The binder covered a surface rich in aromatic side chains, where several loops of a bacterial aldo/keto reductase family oxidoreductase met a helix near the end of its chain. The binder itself was a 69-residue, three-helix minibinder.

Target sequence: MENIKLVNGVEMPLLGYGVFRVNPEECERCVSDALNVGYRLIDTAQAYGNEEGVGRAWRKSGIARKDLFLVTKIWISNSGEGKAATSIDESLRKLDTDYVDLLLIHQAYGDVFGTWRAMEKAYKEGKVRAIGVSNFQAGRFFDFAHFVDVKPMVNQLQCNVMAQQNDIQPILQETNTRTMSWGPLGGQGVDGIVKSELLVSIGQKYGKSAAQVALRWLTQRGIVAIPKSSHIERMQQNFDIFDFSLTKEDMDKIATMNQSDAGFIDFTSPDFVKYLIENYG

Starting binder sequence: SAKEKLKEFKEKAEKFLKNALNSPNPDEEFAEIAKLYLELMKSEEISEEEKKFVTRLFKLVRALYYFFE

In silico complex, binder last:
């Protein structure tokens, strides 16, 4: 397992296990399987409804808490200084721990500055070892980071070979903010990452799958990847990515897979915001 | 035909946008919509205006599907 160092010196694994859309009733088993494979970073969120399952799994694992990296996220409904503070304590109880390693604002919606003030307090009190944001695209991130006291240490974004996030990296570098990837292998069916002929061809040189190439490509860029799987065989395959390295030629070929508009999901587009207001507001 | 696929895509996408938060099978529903999207974008039988509509609607579906990730 390779690690990165956050701006405050916290060590963070380059590979973790994500529990998005893992059924609450299966979450404890899935996390236990991932820990047995060797994963030590677990990414959950308040919105996933499965923080308790993560809590039960790590407690039963016999792994020392200091050797685990737990990530959760504050959902929009808990935005604002008071609600966010209460929700942090609730997440700690569900995760059965006195602290989490990383806490994120899940989406750039609601009273994000109020939420951040609660997160800064939790950070200073030792309830969270690092604080960051998720889905803050370039301009939103730059504005937000300018006006807060503790700069975000992580920005979790859609990032994969078809959505490479190249344009935001210089902006994140100005505050020493690290990128964490959600959707590192893309969605099912539509993205085609695991069936890419280019990635299959590259993988053949190393005896690796297209998925392993896509994950290694992220980690070689210093981007934390959090693939999800409910199957232990896939968890193991996704884990076995640090025994090879992509060449500059490999990296240049993968760079051609980036798709500008079609690859990126914009949660702040006027069409989507209007849709949310009209149907869920 | 491509026109029939366009109608099917629109119906499934609009249903997903109305009901995705309560769907028992959101992964399967998204996969079906995505397959139709890819087939329509490869088609020579629908207009560029129709492809723009399909793209705009699929962007909404995809955004909703991943919003909670």
């Amino acid at each position: 397992m390779e690690n990165i160092k956050l701006v405050n010196g916290v060590e963070m694994p380059l590979l973790g296990y994500g529990v998005f859309r893992v059924n609450p009733e299966e979450c404890e088993r899935c996390v236990s399987d991932a820990l047995n494979v060797g994963y030590r970073l677990i990414d959950t969120a308040q919105a996933y409804g499965n923080e308790e399952g993560v809590g039960r799994a790590w407690r039963k694992s016999g792994i020392a808490r200091k050797d685990l990296f737990l990530v959760t996220k504050i959902w929009i409904s808990n935005s604002g200084e008071g609600k966010a503070a209460t929700s942090i304590d609730e997440s700690l109880r569900k995760l059965d721990t006195d602290y989490v390693d990383l806490l994120l604002i899940h989406q750039a919606y609601g009273d994000v500055f109020g939420t951040w003030r609660a997160m800064e307090k939790a950070y200073k009190e030792g309830k969270v070892r690092a604080i960051g944001v998720s889905n803050f695209q370039a301009g939103r991130f730059f504005d937000f980071a300018h006006f807060v006291d503790v700069k975000p240490m992580v920005n979790q974004l859609q990032c994969n070979v078809m959505a490479q996030q190249n344009d935001i990296q210089p902006i994140l570098q100005e505050t020493n903010t690290r990128t964490m990837s959600w959707g590192p292998l893309g969605g099912q069916g539509v993205d085609g990452i695991v069936k890419s002929e280019l990635l299959v061809s590259i993988g053949q040189k190393y005896g690796k799958s297209a998925a392993q190439v896509a994950l290694r490509w992220l980690t070689q860029r210093g981007i934390v990847a959090i693939p999800k799987s409910s199957h232990i065989e896939r968890m193991q395959q996704n884990f076995d990515i640090f025994d090879f390295s992509l060449t500059k030629e490999d990296m240049d070929k993968i760079a051609t897979m980036n798709q500008s508009d079609a690859g990126f999901i914009d949660f702040t587009s006027p069409d989507f915001v209007k849709y949310l207001i009209e149907n869920y507001g | 035909s491509a026109k029939e696929k366009l109608k099917e895509f629109k119906e499934k996408a609009e249903k997903f946008l109305k009901n995705a938060l309560n769907s028992p099978n959101p992964d399967e529903e998204f996969a079906e919509i995505a397959k139709l999207y890819l087939e329509l974008m490869k088609s020579e039988e629908i207009s560029e205006e129709e492809k723009k509509f399909v793209t705009r609607l699929f962007k909404l579906v995809r955004a909703l599907y991943y919003f909670f990730e």

Every structure here was computed, and every statement about binding rested on a predicted score for the interface, not on a measurement.

The first step was Phe67Ala, at the end of the binder's third helix. The phenylalanine had lain against the target's Trp75, Ile76, Gln107, Tyr109, Phe267, Phe272 and Leu276. Computed binding went up sharply, and this became the running best. Alanine kept only the Phe272 contact and a backbone hydrogen bond to Gln107, but the backbone of binder Ala20 gained a bond to target Tyr280. The ring had probably been too bulky to let the binder seat well.

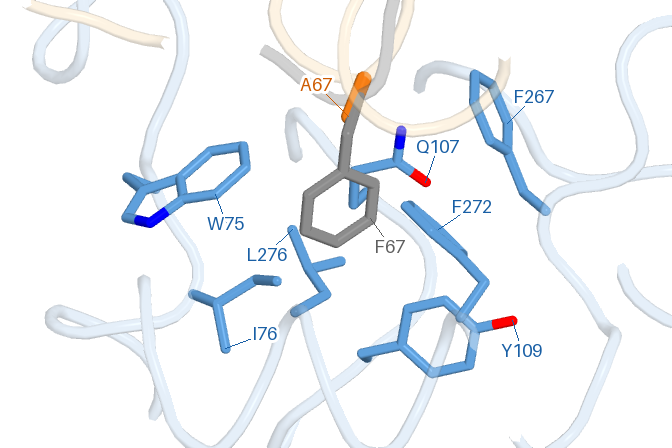
Phe67Ala among target residues including Trp75, Gln107 and Phe272, with the old side chain gray, the new one orange and the target blue. These views use one predicted model apiece and draw its polar contacts as dashes; the text goes by what most predictions agree on, which may be fewer bonds.

Next came Leu38Phe + Leu60Val. Leu38, in the second helix, had no lasting target contact, while Leu60, in the third, rested on the target's Phe272 and Tyr275. The score hardly moved, and neither was kept. Phe38 also stayed off the target, and Val60 traded Tyr275 for Asp271, apparently an even exchange.

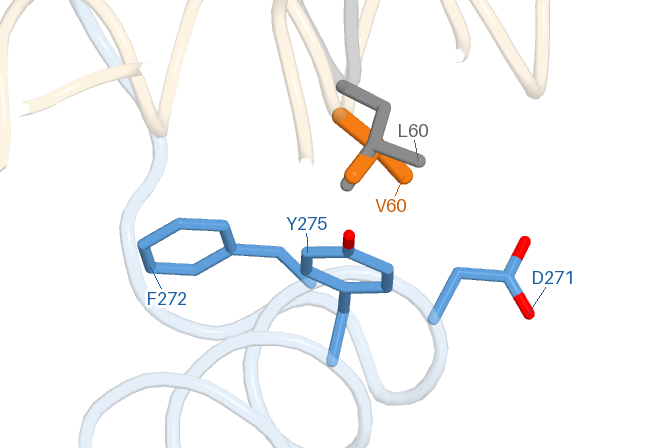
Leu60Val beside the target's Asp271, Phe272 and Tyr275.

Ala20Gly + Tyr66Asp altered the first and third helices. The Ala20 backbone had bonded to the target's Arg21 and Tyr280, and Tyr66 had leaned on its Trp182, Ile265 and Phe267. The calculation strongly disfavored the pair. Gly20 only grazed Tyr280, and Asp66 lost Phe267. A flexible glycine in a helix or a charge against nonpolar groups could each have been responsible.

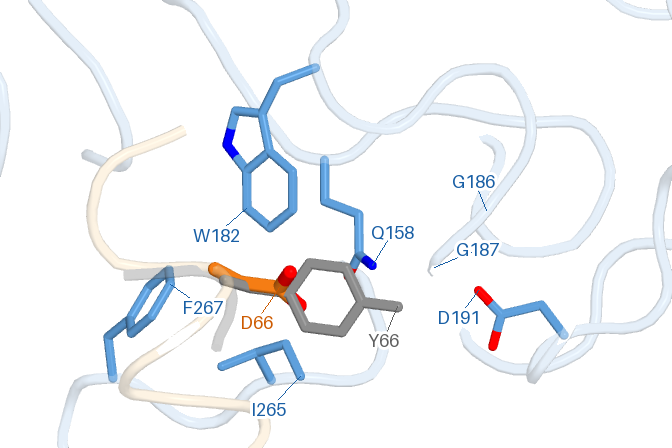
Tyr66Asp with target residues including Trp182, Ile265 and Phe267.

In Leu60Val + Arg62Phe, both in the third helix, the old leucine had touched the target's Phe272 and Tyr275, and the arginine its Ile265. Computed binding was about level, so the running best stood. Val60 added Asp271 and Phe62 added Val190, but these extra contacts brought no evident gain.

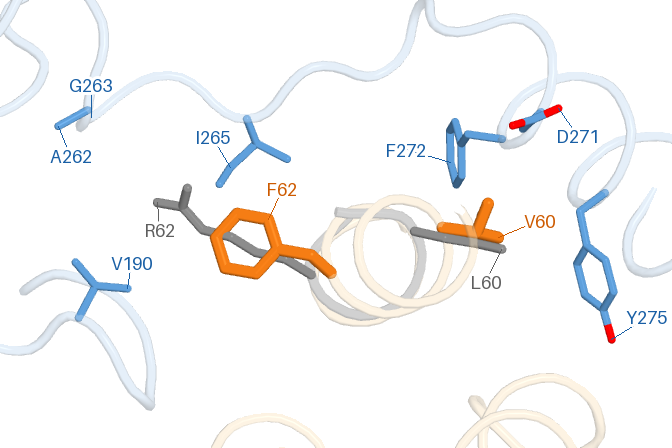
Leu60Val + Arg62Phe near the target's Val190, Ile265, Phe272 and Tyr275.

Leu64Ile + Phe68Tyr followed. Leu64, in the third helix, had met the target's Phe272, Tyr275 and Tyr280, and Phe68, in the binder's tail, its Phe20, Trp75 and Tyr280. This variant was expected to be a weaker binder and was dropped. Both positions lost Tyr280, although Tyr68 reached Ala47 and retained the backbone bonds to Tyr48 and His106. The added hydroxyl may have sat poorly among the rings.

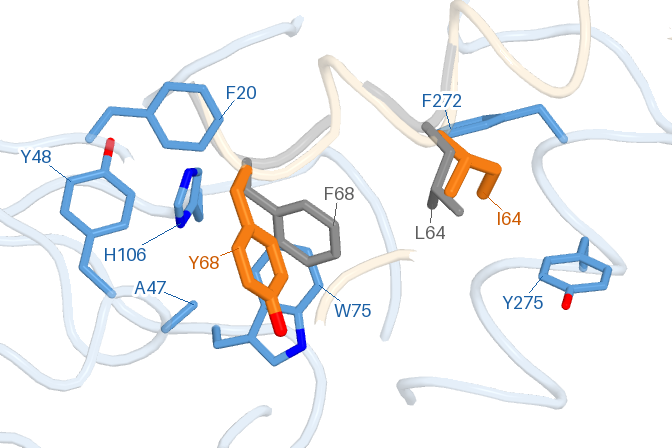
Leu64Ile + Phe68Tyr with the target's Phe20, Ala47, Trp75, Phe272 and Tyr275.

The next step was Asp27Asn + Leu64Ile. Asp27, in the second helix, had only brushed the target's Arg21 and Gln188, while Leu64 lay on Phe272, Tyr275 and Tyr280. The pair was superior by the score, and both were carried forward. The neutral Asn27 settled against Gln188, and Ile64 exchanged Tyr280 for Leu276. Either could have helped, and the result cast suspicion on Tyr68 for the previous loss.

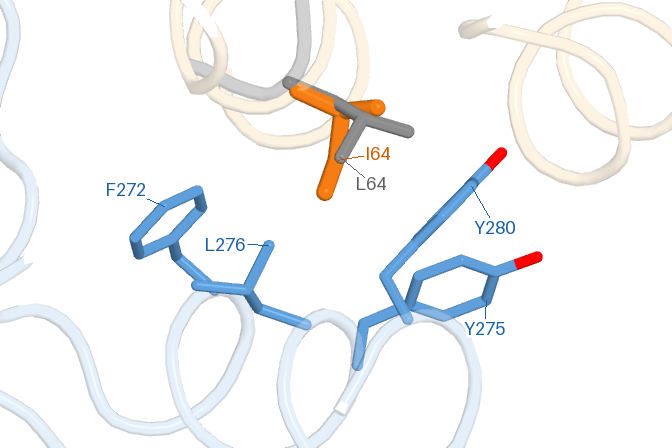
Leu64Ile against the target's Phe272, Tyr275, Leu276 and Tyr280.

Ser23Thr changed a binder loop residue that had no persistent contact with the target. The calculation was indifferent, and serine stayed. Threonine found no partner either, consistent with a position outside the interface.

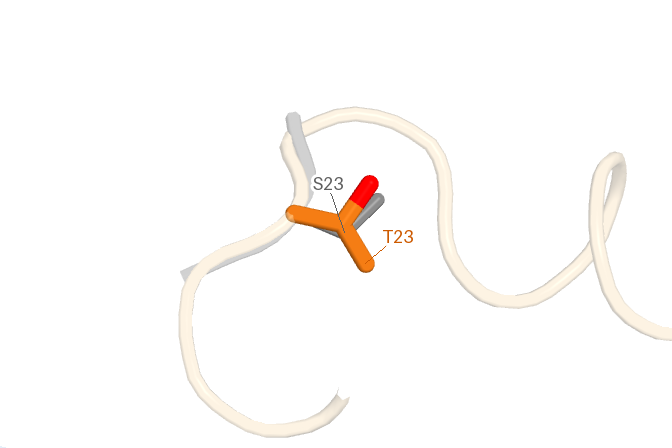
Ser23Thr, with no target residue near enough to draw.

Before Leu21Phe + Ala67Ile, the binder's Leu21, in the first helix, had touched target Tyr280, and Ala67 had touched Phe272. Computed binding went down steeply, and the pair was discarded. Phe21 still met Tyr280, and Ile67 spread onto Trp75, Gln107, Phe267 and Leu276, but binder residues 17, 18 and 20 all lost their backbone bonds to Tyr280. Extra bulk at either site may have shifted the first helix.

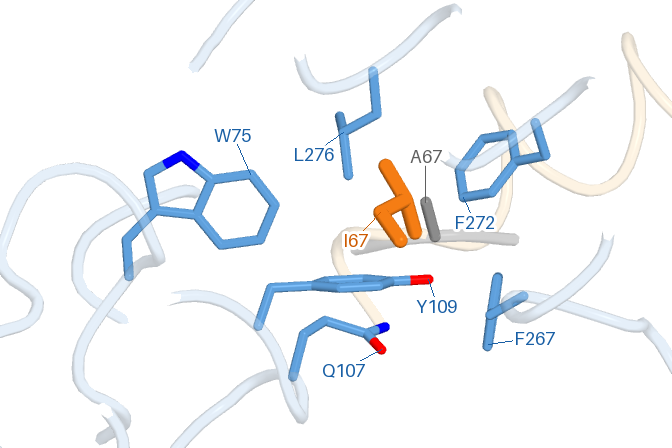
Ala67Ile among the target's Trp75, Gln107, Phe267, Phe272 and Leu276.

Glu29Gln removed a charge from a second-helix position with no regular target partner. It was inferior by the score and was not kept. Gln29 made no steady contact either, and binder Asn27 slipped off target Gln188, so the effect was presumably indirect.

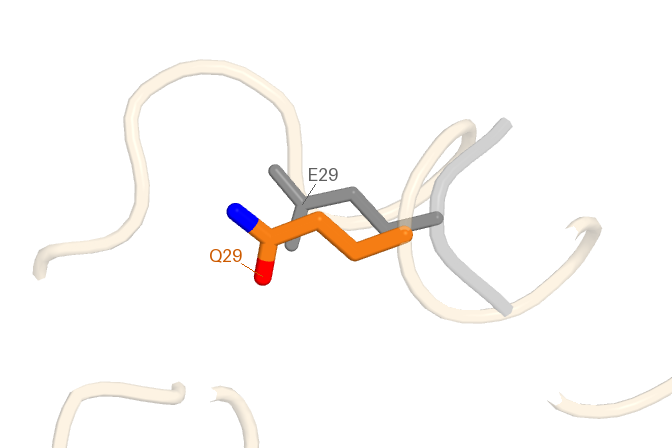
Glu29Gln, with no target residue within drawing range.

Lys15Ile + Pro26Ala combined a first-helix position lacking stable target contacts with a second-helix proline that rested on target Arg21. The calculation favored this design, which became the running best. Ile15 stayed clear of the target and Ala26 still touched Arg21. The contacts did not explain the gain, and neither substitution could be credited alone.

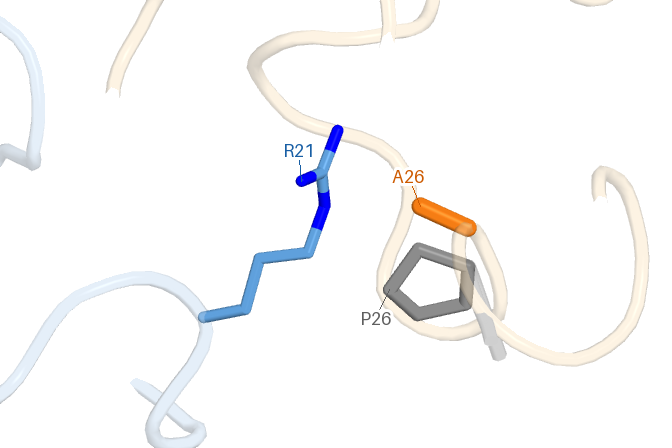
Pro26Ala beside the target's Arg21.

Then came Lys18Gly + Ala67Leu. Lys18, in the first helix, had bonded through its backbone to target Tyr280, and Ala67 still lay on Phe272. The result was expected to be a much weaker binder and was set aside. Leu67 added Trp75, Gln107 and Phe267, Gly18 barely reached Tyr275, and the three backbone bonds to Tyr280 vanished. Crowding at 67 was plausible, as was a loosening of the helix by glycine.

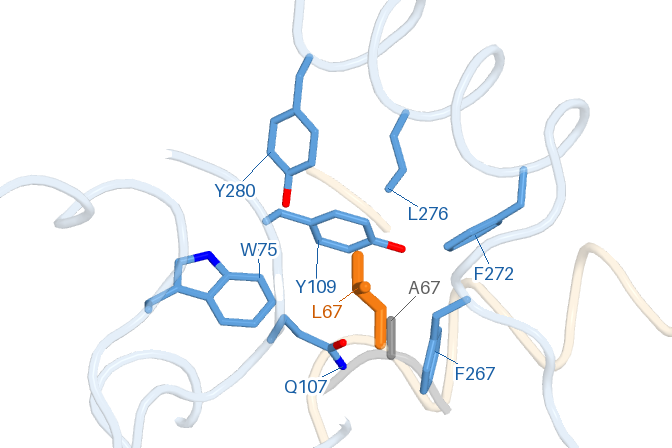
Ala67Leu with target residues including Trp75, Phe267, Phe272 and Tyr280.

Leu21Val shortened a binder side chain that by now spanned the target's Ala47 and Tyr280. Computed binding went down, so leucine remained. Valine held Tyr280 but lost Ala47, suggesting that leucine's length was needed to bridge the two.

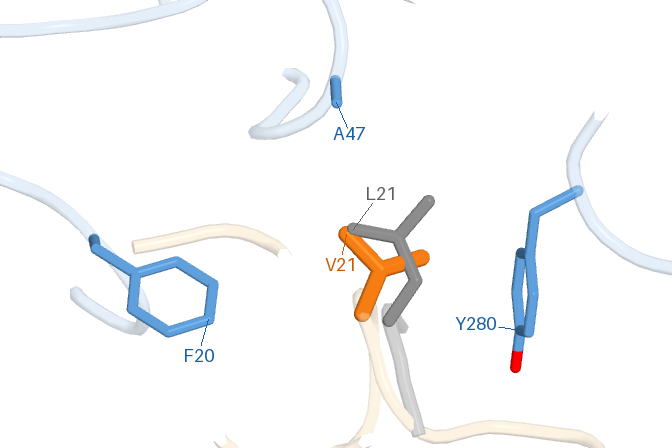
Leu21Val near the target's Phe20, Ala47 and Tyr280.

Ile64Tyr + Ala67Met replaced neighbors on the third helix. Ile64 had contacted the target's Phe272, Tyr275 and Leu276, and Ala67 its Phe272. By the score this was far inferior, and it went no further. Tyr64 lost Leu276, Met67 added Tyr275, and binder residues 17 and 18 let go of Tyr280. Together the larger side chains probably overfilled the space against the target helix.

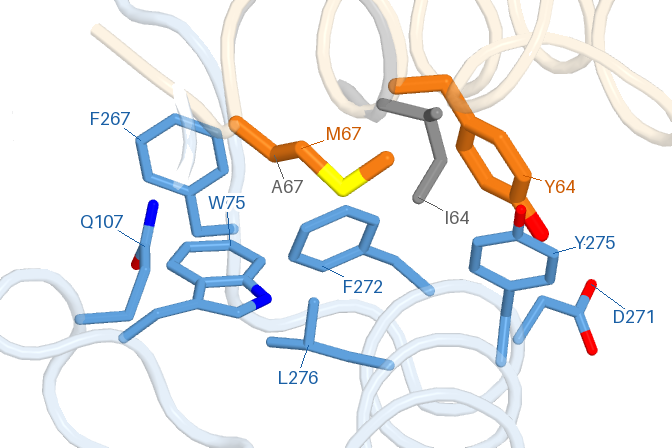
Ile64Tyr + Ala67Met with the target's Phe272, Tyr275, Leu276 and nearby residues.

Ala26Val added two methyl groups where the binder met target Arg21. It was heavily disfavored by the calculation, and alanine was retained. Val26 still touched Arg21, while binder Leu60 lost Tyr275. These modest changes hardly accounted for the drop, though valine's branched side chain may have suited the start of the helix less well than alanine or proline.

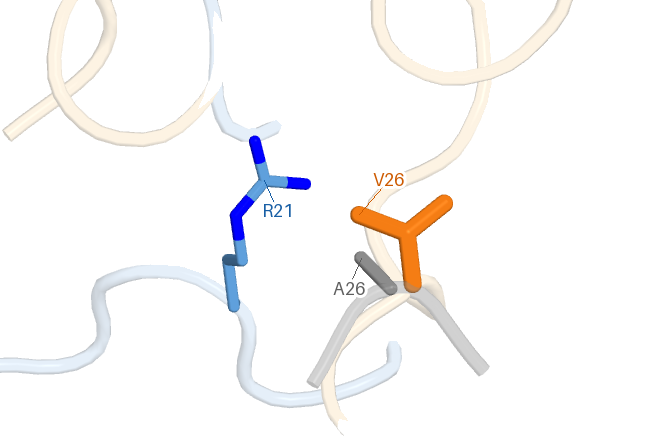
Ala26Val next to the target's Arg21.

In Leu21Phe + Arg62Ser, the binder's leucine had bridged target Ala47 and Tyr280, and its arginine had lain along Ile265. Computed binding fell a long way, and the running best was unchanged. Ser62 scarcely reached Ile265. Phe21 lost Ala47 and made its own backbone bond to Tyr280, while residues 17, 18 and 20 lost theirs. The same bonds had gone in the earlier Phe21 variant, which implicated the ring without isolating it.

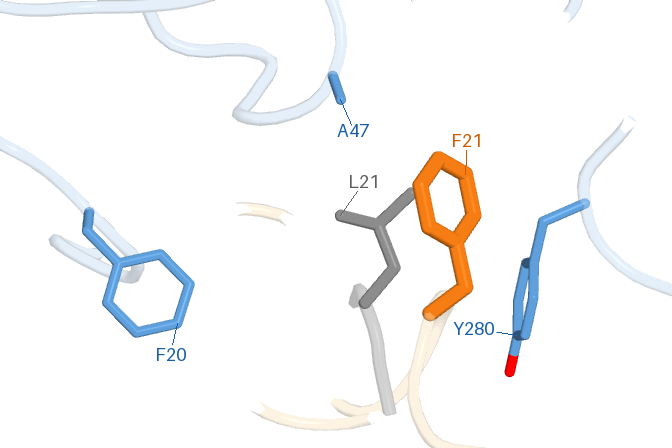
Leu21Phe near the target's Phe20, Ala47 and Tyr280.

The best design overall carried Lys15Ile + Pro26Ala + Asp27Asn + Leu64Ile + Phe67Ala. It had a confidently predicted interface and was expected to be a far stronger binder than the starting design.

Final binder sequence: SAKEKLKEFKEKAEIFLKNALNSPNANEEFAEIAKLYLELMKSEEISEEEKKFVTRLFKLVRAIYYAFE

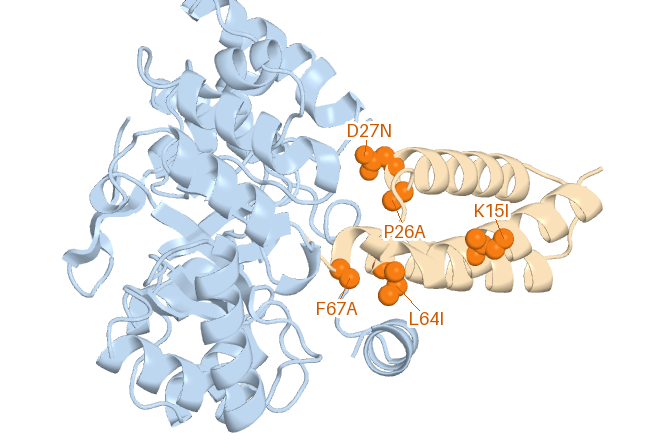
The final complex, with the target pale blue, the binder pale orange and the side chains that differ from the start as orange spheres.

On this target, the predictions favored fit over bulk. The clearest preference was for alanine at binder position 67, as every design with a larger residue there fared much worse. Around it, they favored aliphatic side chains at 60 and 64 against the target's Phe272 and Tyr275, and aromatic ones in Tyr66, against Trp182 and Ile265, and Phe68, against Phe20 and Trp75. Position 62 accepted arginine or phenylalanine along Ile265. The binder's Arg56 and Glu69, never varied, formed salt bridges with target Asp271 and Lys228.

Across the rest of the interface, the favored arrangement had binder Leu21 bridging Ala47 and Tyr280, the backbone of residues 17, 18 and 20 bonded to Tyr280, Ala26 beside target Arg21, and Asn27 bonded to Gln188. Single substitutions argued against valine at 21 or 26 and glutamine at 29. On the weaker evidence of pairs, the predictions also discouraged glycine at 18 or 20, phenylalanine at 21, serine at 62, tyrosine at 64 or 68, and aspartate at 66.